Engineer: The target is the bacterial MJ1316 RNA cyclic group end recognition domain-containing protein.

Target sequence: MVPIHELLNRLRWDPAFARGGFVLGYYDRVADRVVHVPASRITTMPGEHFSFQVSDADGHTRDIPFHRVREVYKDGALIWHRKP

Starting binder: GYTMEDVVRIMMADGLSREQAEEEILSQMPYYVREVGSAEAFENEMYRTLRAIEAADEAAANQ

Analyst: Every structure here, and every verdict on binding, is computed rather than measured.

Engineer: The first round mutates the binder with Tyr2Phe and Asp14Leu. What happens?

Analyst: Tyr2 rests against target Ser51, Asp63 and Pro65, while Asp14, in helix 1, hydrogen-bonds to target His67 and forms a salt bridge with Arg68. The modelled interface deteriorates sharply, leaving no reliable pose. Leucine cannot make those polar bonds, a likely cause, though neither mutation is tested alone.

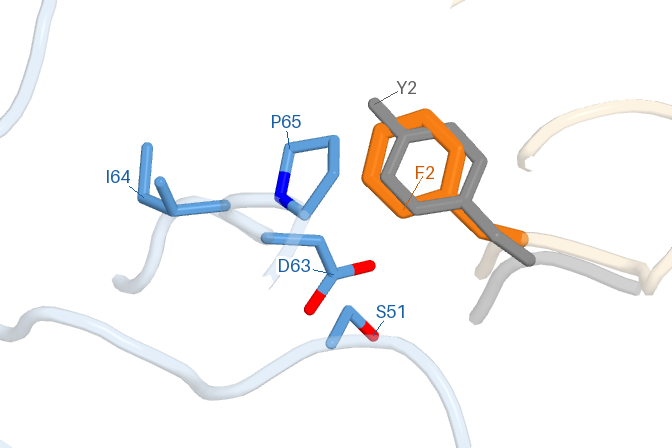
Tyr2Phe overlaid on the parent's pose, with the old side chain gray, the new one orange, and target Ser51, Asp63, Ile64 and Pro65 blue. Each close-up shows one of several predicted models, with close polar atoms joined by dashes; the text counts only contacts that most of the models share.

Engineer: What about Ile10Met with Met11Ala, in helix 1?

Analyst: Both original residues touch target His67, and Ile10 also meets Pro65. Predicted binding is about unchanged, so the parent stays. Met10 keeps only target Pro65 and Ala11 still reaches His67, suggesting that methionine's length adds little at position 11.

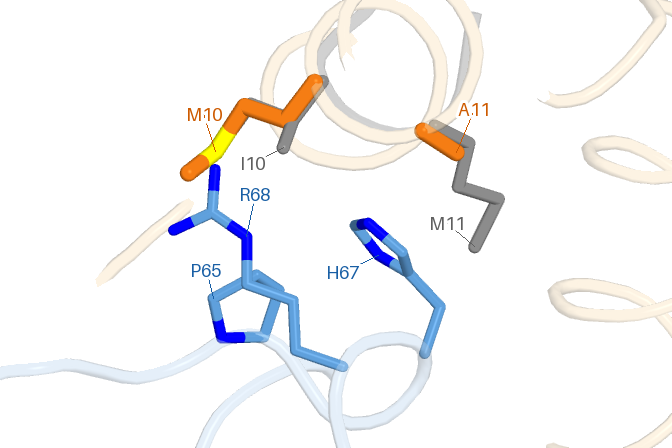
Ile10Met and Met11Ala with target Pro65, His67 and Arg68.

Engineer: And Tyr31Trp, in helix 2?

Analyst: Tyr31 lies against target His5 and His49. The modelled interface holds steady, and the mutation is not kept. The larger ring retains both contacts and adds target Asn9, without evident benefit.

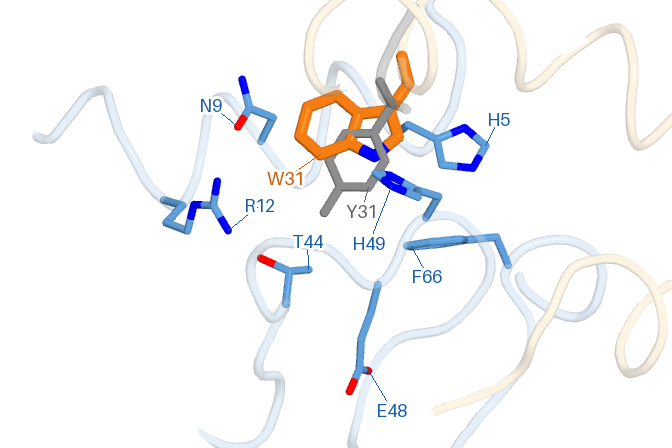
Tyr31Trp with target residues including His5, Asn9 and His49.

Engineer: What does Glu35Leu do, a turn further along?

Analyst: Glu35 touches target His49 and hydrogen-bonds to it. The mutation is predicted to diminish binding. Leucine finds no stable partner, and binder Ile25 loses target Phe50. The missing hydrogen bond probably matters.

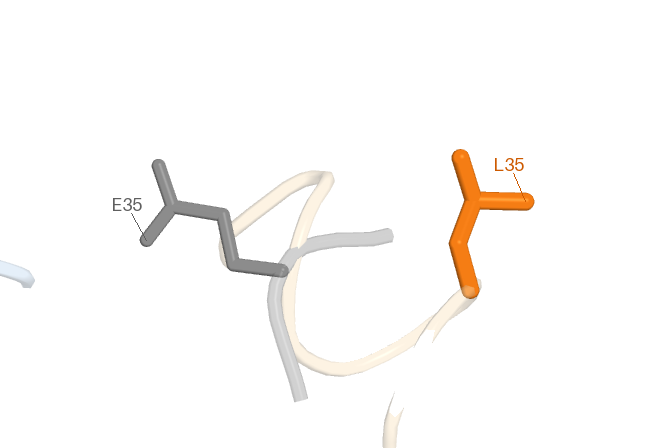
Glu35Leu, with the parent overlaid on the new pose and no target residue near enough to show.

Engineer: Suppose Ile10Met is paired with Asp14Gln?

Analyst: Ile10 contacts target Pro65 and His67, and Asp14 bonds to target His67 and Arg68. The modelled interface deteriorates severely, with no dependable pose. Since Ile10Met is tolerated in its earlier pairing, suspicion falls on losing the negative charge at position 14.

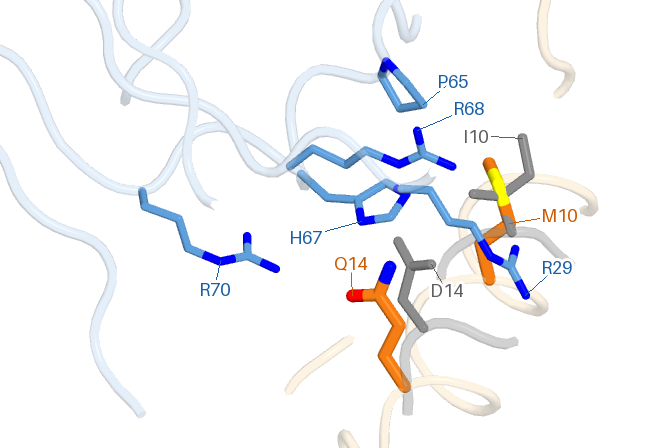
Asp14Gln and Ile10Met with target Arg29, Pro65, His67, Arg68 and Arg70.

Engineer: How does Met11Tyr fare?

Analyst: Met11 sits against target His67. The modelled interface improves greatly, and this becomes the parent. Tyr11 keeps that contact, but the pose shifts. Binder Asp14 now nestles against target His67 and Arg68 and gains a backbone hydrogen bond to Arg70. Binder Gly1 and Tyr2 release target Asp63, and Tyr2 also leaves Ser51. A broader side chain than methionine may favor this new seating.

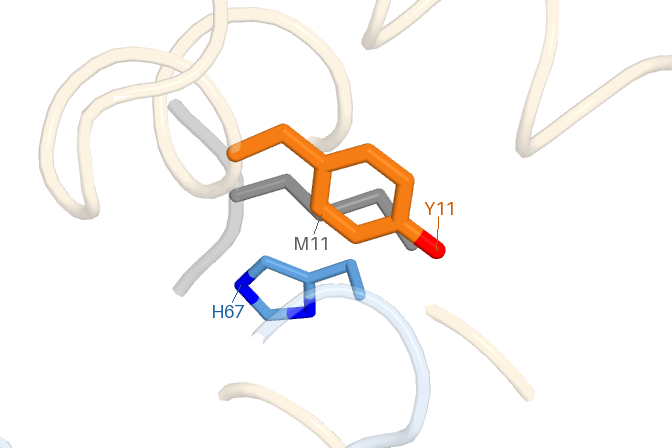
Met11Tyr with target His67.

Engineer: What comes of Phe42Ser, in helix 3?

Analyst: In the new parent, Phe42 meets target Phe50. Serine is predicted to diminish binding greatly. It makes no lasting contact, the pose moves, and binder Asp57 loses target Val30. A small polar group presumably cannot replace the packing between two rings.

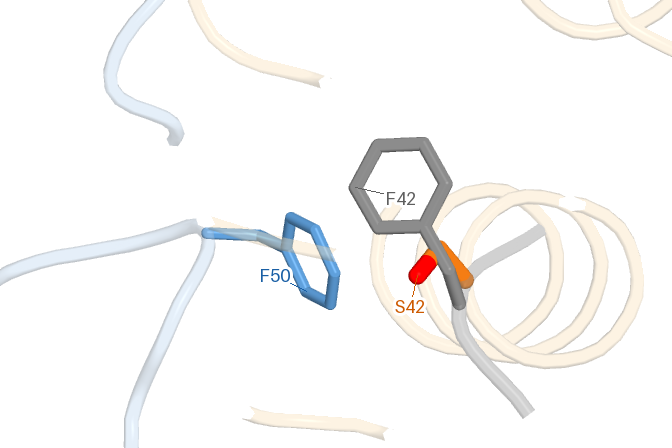
Phe42Ser with target Phe50.

Engineer: And Asp14Glu together with Ser27Thr?

Analyst: Asp14 now pairs with target Arg29 and Arg68 and bonds to His67 and Arg70. Ser27, in helix 2, touches target Pro3. The modelled interface deteriorates markedly. Thr27 keeps its contact, but Glu14 retains only packing against target His67 and the Arg68 salt bridge, and binder Leu16 and Gln28 lose contacts. Glutamate may be too long for this network, although Thr27 could share the blame.

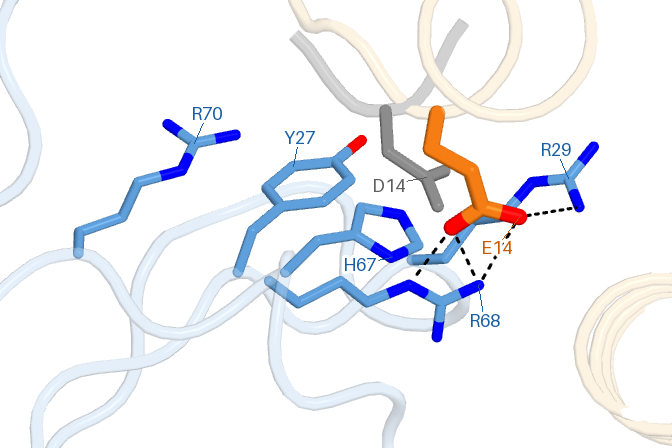
Asp14Glu with target Tyr27, Arg29, His67, Arg68 and Arg70.

Engineer: What about Phe42Ile with Glu45Asp?

Analyst: Both helix 3 residues lean on target Phe50. The pair is predicted to diminish binding substantially. Asp45 still reaches the ring, but Ile42 only grazes it, suggesting that hydrophobicity without reach is insufficient at position 42.

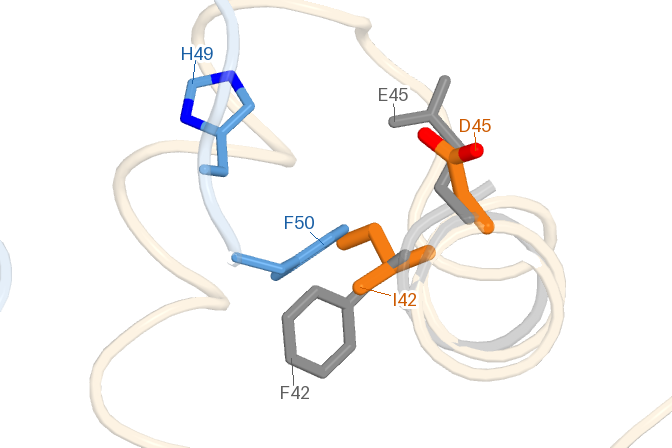
Glu45Asp and Phe42Ile with target His49 and Phe50.

Engineer: How does Ser27Asn do?

Analyst: Ser27 contacts target Pro3. Predicted binding stays level, and the parent is retained. Asn27 preserves the contact while binder Gln28 loses target His5, so the site seems to accept another small polar residue.

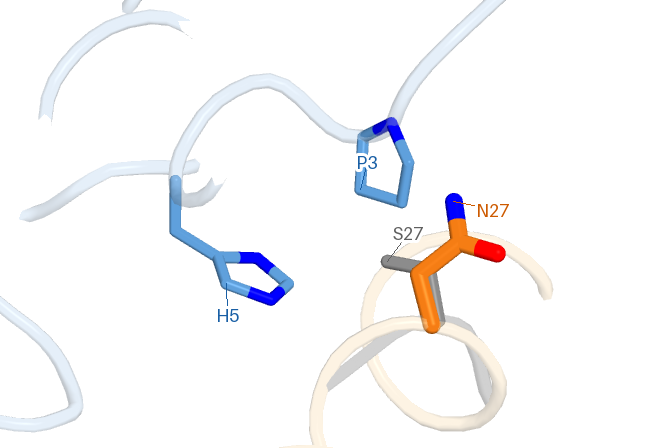
Ser27Asn with target Pro3 and His5.

Engineer: And Glu23Phe, also in helix 2?

Analyst: Glu23 only brushes target Lys83. The modelled interface is no better or worse, so the parent stands. Phe23 finds no consistent partner, and binder Gln28 loses target Phe50. The position is probably too peripheral for a ring to help.

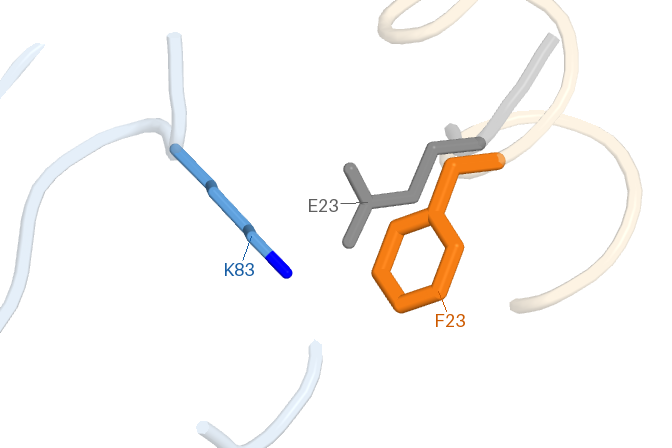
Glu23Phe with target Lys83.

Engineer: This round combines Tyr11Asn and Leu50Gln. What follows?

Analyst: Tyr11 touches target His67, and Leu50, in helix 3, touches target Pro65. The modelled interface deteriorates drastically, and the binder cannot be placed with confidence. Both mutations put polar amides at packing sites, so either could be responsible.

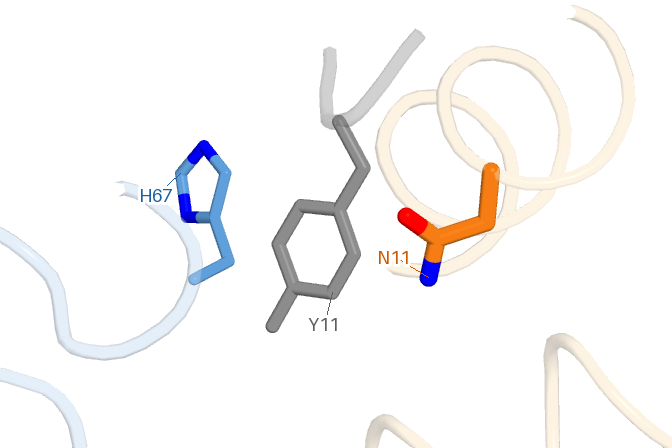
Tyr11Asn overlaid on the parent's pose, with target His67.

Engineer: What of Glu24Ile and Thr49Asp?

Analyst: Glu24, in helix 2, lies against target His67 and forms a salt bridge with Arg82. Thr49, in helix 3, meets target Phe50. Together the mutations are predicted to diminish binding severely, with no trustworthy pose. Removing a salt bridge and placing a charge beside a hydrophobic ring are both plausible causes.

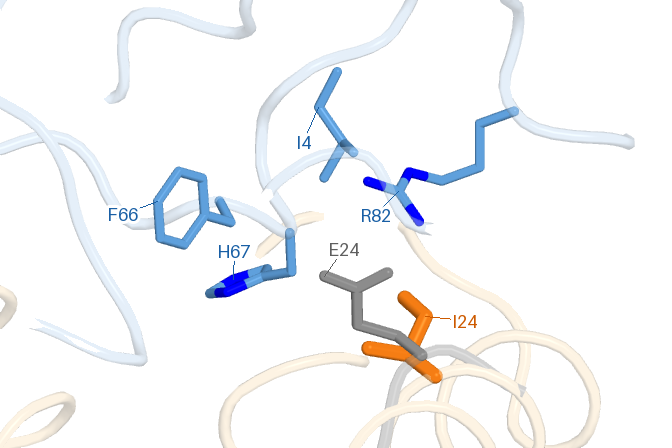
Glu24Ile with target Ile4, Phe66, His67 and Arg82.

Engineer: And Tyr11Ala with Met46Phe?

Analyst: Tyr11 rests on target His67, and Met46, in helix 3, on target Phe50. The modelled interface deteriorates greatly. Ala11 keeps its contact, but Phe46 has no stable one. The pose shifts, restoring the starting contacts of binder Gly1 and Tyr2 while Asp14 gives up its gains. That mirrors Met11Tyr and suggests that bulk at position 11 sets the pose, though Phe46 may also hurt.

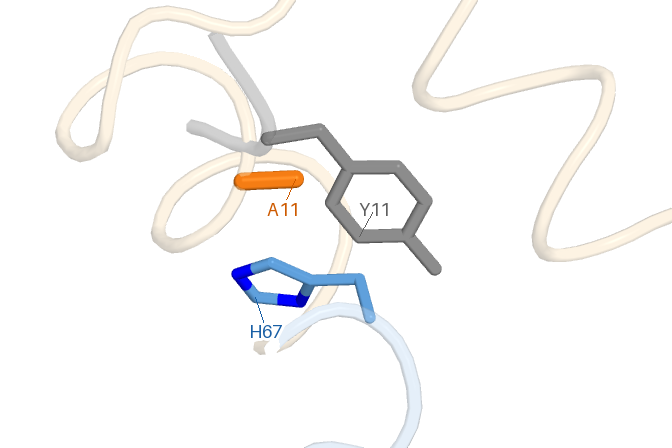
Tyr11Ala with target His67.

Engineer: What does Ile53Phe do in helix 3?

Analyst: Ile53 fits against target Asp63 and Pro65. The mutation is predicted to diminish binding sharply. Phe53 adds target Ser51 and Ile64, but binder Leu50 loses target Pro65, and binder Asp57 loses target Val30 and its salt bridge to Arg62. The ring may prop the helix away from the surface.

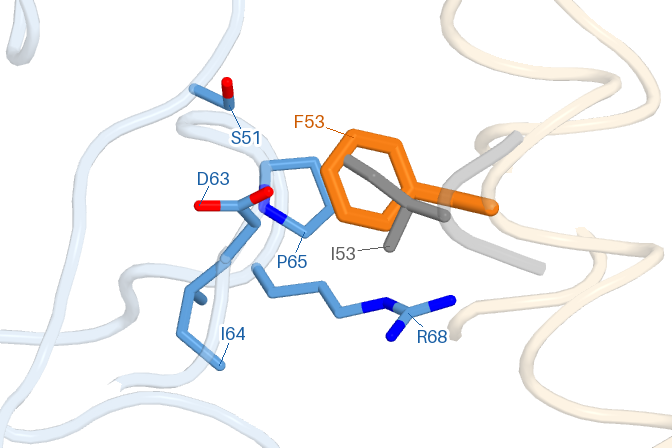
Ile53Phe with target Ser51, Asp63, Ile64, Pro65 and Arg68.

Engineer: How about Phe42Tyr and Glu45Asn?

Analyst: Both parent residues contact target Phe50. The modelled interface deteriorates heavily. Both replacements still touch it, while binder Gln28 loses it and binder Asp57 loses target Val30. These modest changes do not explain so large a drop.

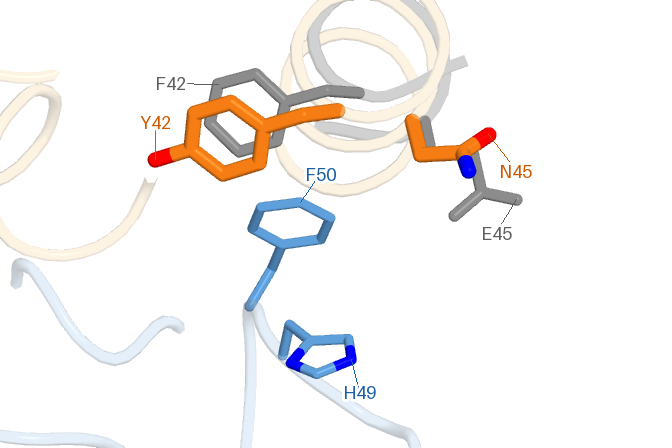
Glu45Asn and Phe42Tyr with target His49 and Phe50.

Engineer: And Tyr11Asp alone?

Analyst: Tyr11 lies against target His67. Aspartate is predicted to diminish binding drastically, and no reliable pose emerges. A short, charged side chain probably lacks the nonpolar surface this site favors.

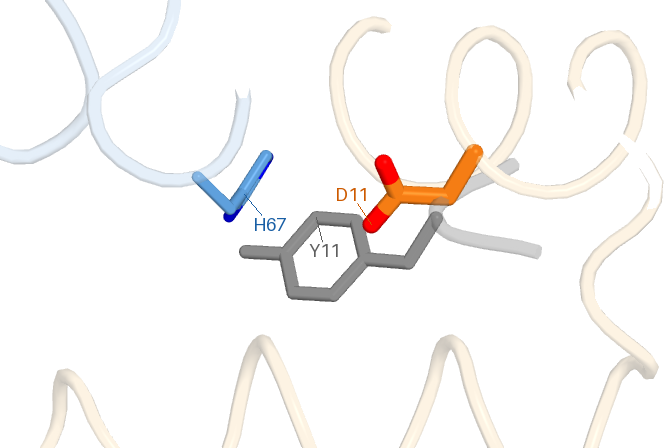
Tyr11Asp with target His67.

Engineer: What happens with Tyr31His and Asp57Leu?

Analyst: Tyr31 touches target His5 and hydrogen-bonds to Asn9. Asp57, in helix 3, contacts target Arg29 and Val30 and forms salt bridges with Arg62 and Arg68. The modelled interface deteriorates steeply, leaving the pose uncertain. Losing an acid among arginines is a likely cause, but His31 may contribute.

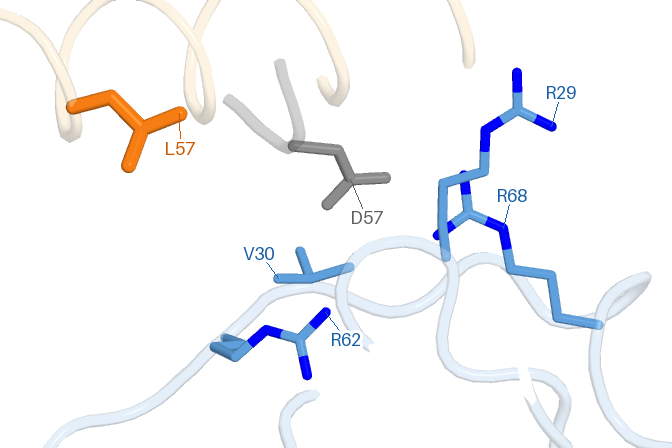
Asp57Leu overlaid on the parent's pose, with target Arg29, Val30, Arg62 and Arg68.

Engineer: And Tyr11Leu with Gln20Asn?

Analyst: Tyr11 contacts target His67, and Gln20, in helix 2, hydrogen-bonds to the backbone of target Lys83. The pair is predicted to boost binding and is carried forward. Both contacts survive, and binder Leu50 gains target His67, while binder Gln28 loses target Phe50. Leucine may supply enough bulk while letting Leu50 approach, though neither mutation can be credited separately.

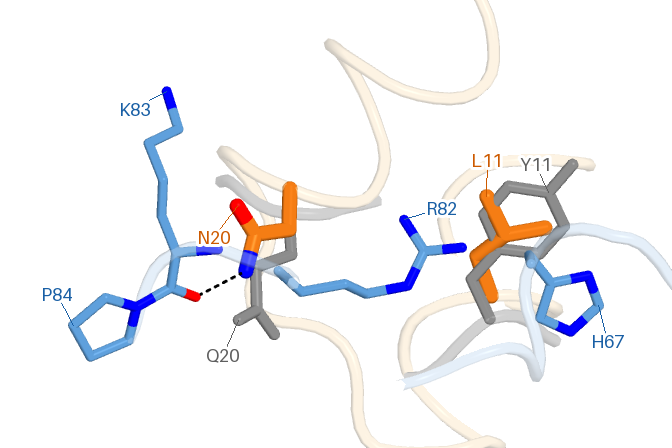
Gln20Asn and Tyr11Leu with target His67, Arg82, Lys83 and Pro84.

Engineer: Which design is best overall?

Analyst: That one, which differs from the start by Met11Leu and Gln20Asn. Its modelled interface is greatly improved over the start and is confidently predicted.

Final binder: GYTMEDVVRILMADGLSRENAEEEILSQMPYYVREVGSAEAFENEMYRTLRAIEAADEAAANQ

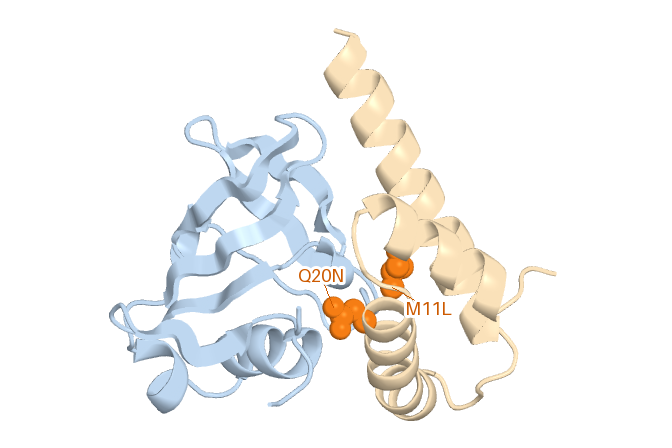
The final complex, with the target pale blue, the binder pale orange, and the side chains changed from the start as orange spheres.

Engineer: So what does this target want from a binder?

Analyst: The predictions favor a bulky, uncharged side chain at binder position 11 against target His67: leucine or tyrosine, over flexible methionine, small alanine or a short polar residue. They also favor acids facing the target's arginines, with binder Asp14 at target Arg29 and Arg68, binder Asp57 at target Arg62 and Arg68, and binder Glu24 at target Arg82, though the evidence for each comes from paired mutations.

For packing, they favor binder Phe42, Met46 and Thr49 around target Phe50, and aliphatic binder Leu50 and Ile53 over target Pro65. Binder Glu35 supplies a hydrogen bond to target His49.

They argue against removing those acids, lengthening Asp14, replacing Phe42 or putting phenylalanine at position 53. Binder positions 23, 27 and 31 each tolerate a substitution without gain, and extra contacts from a larger ring do not by themselves boost predicted binding.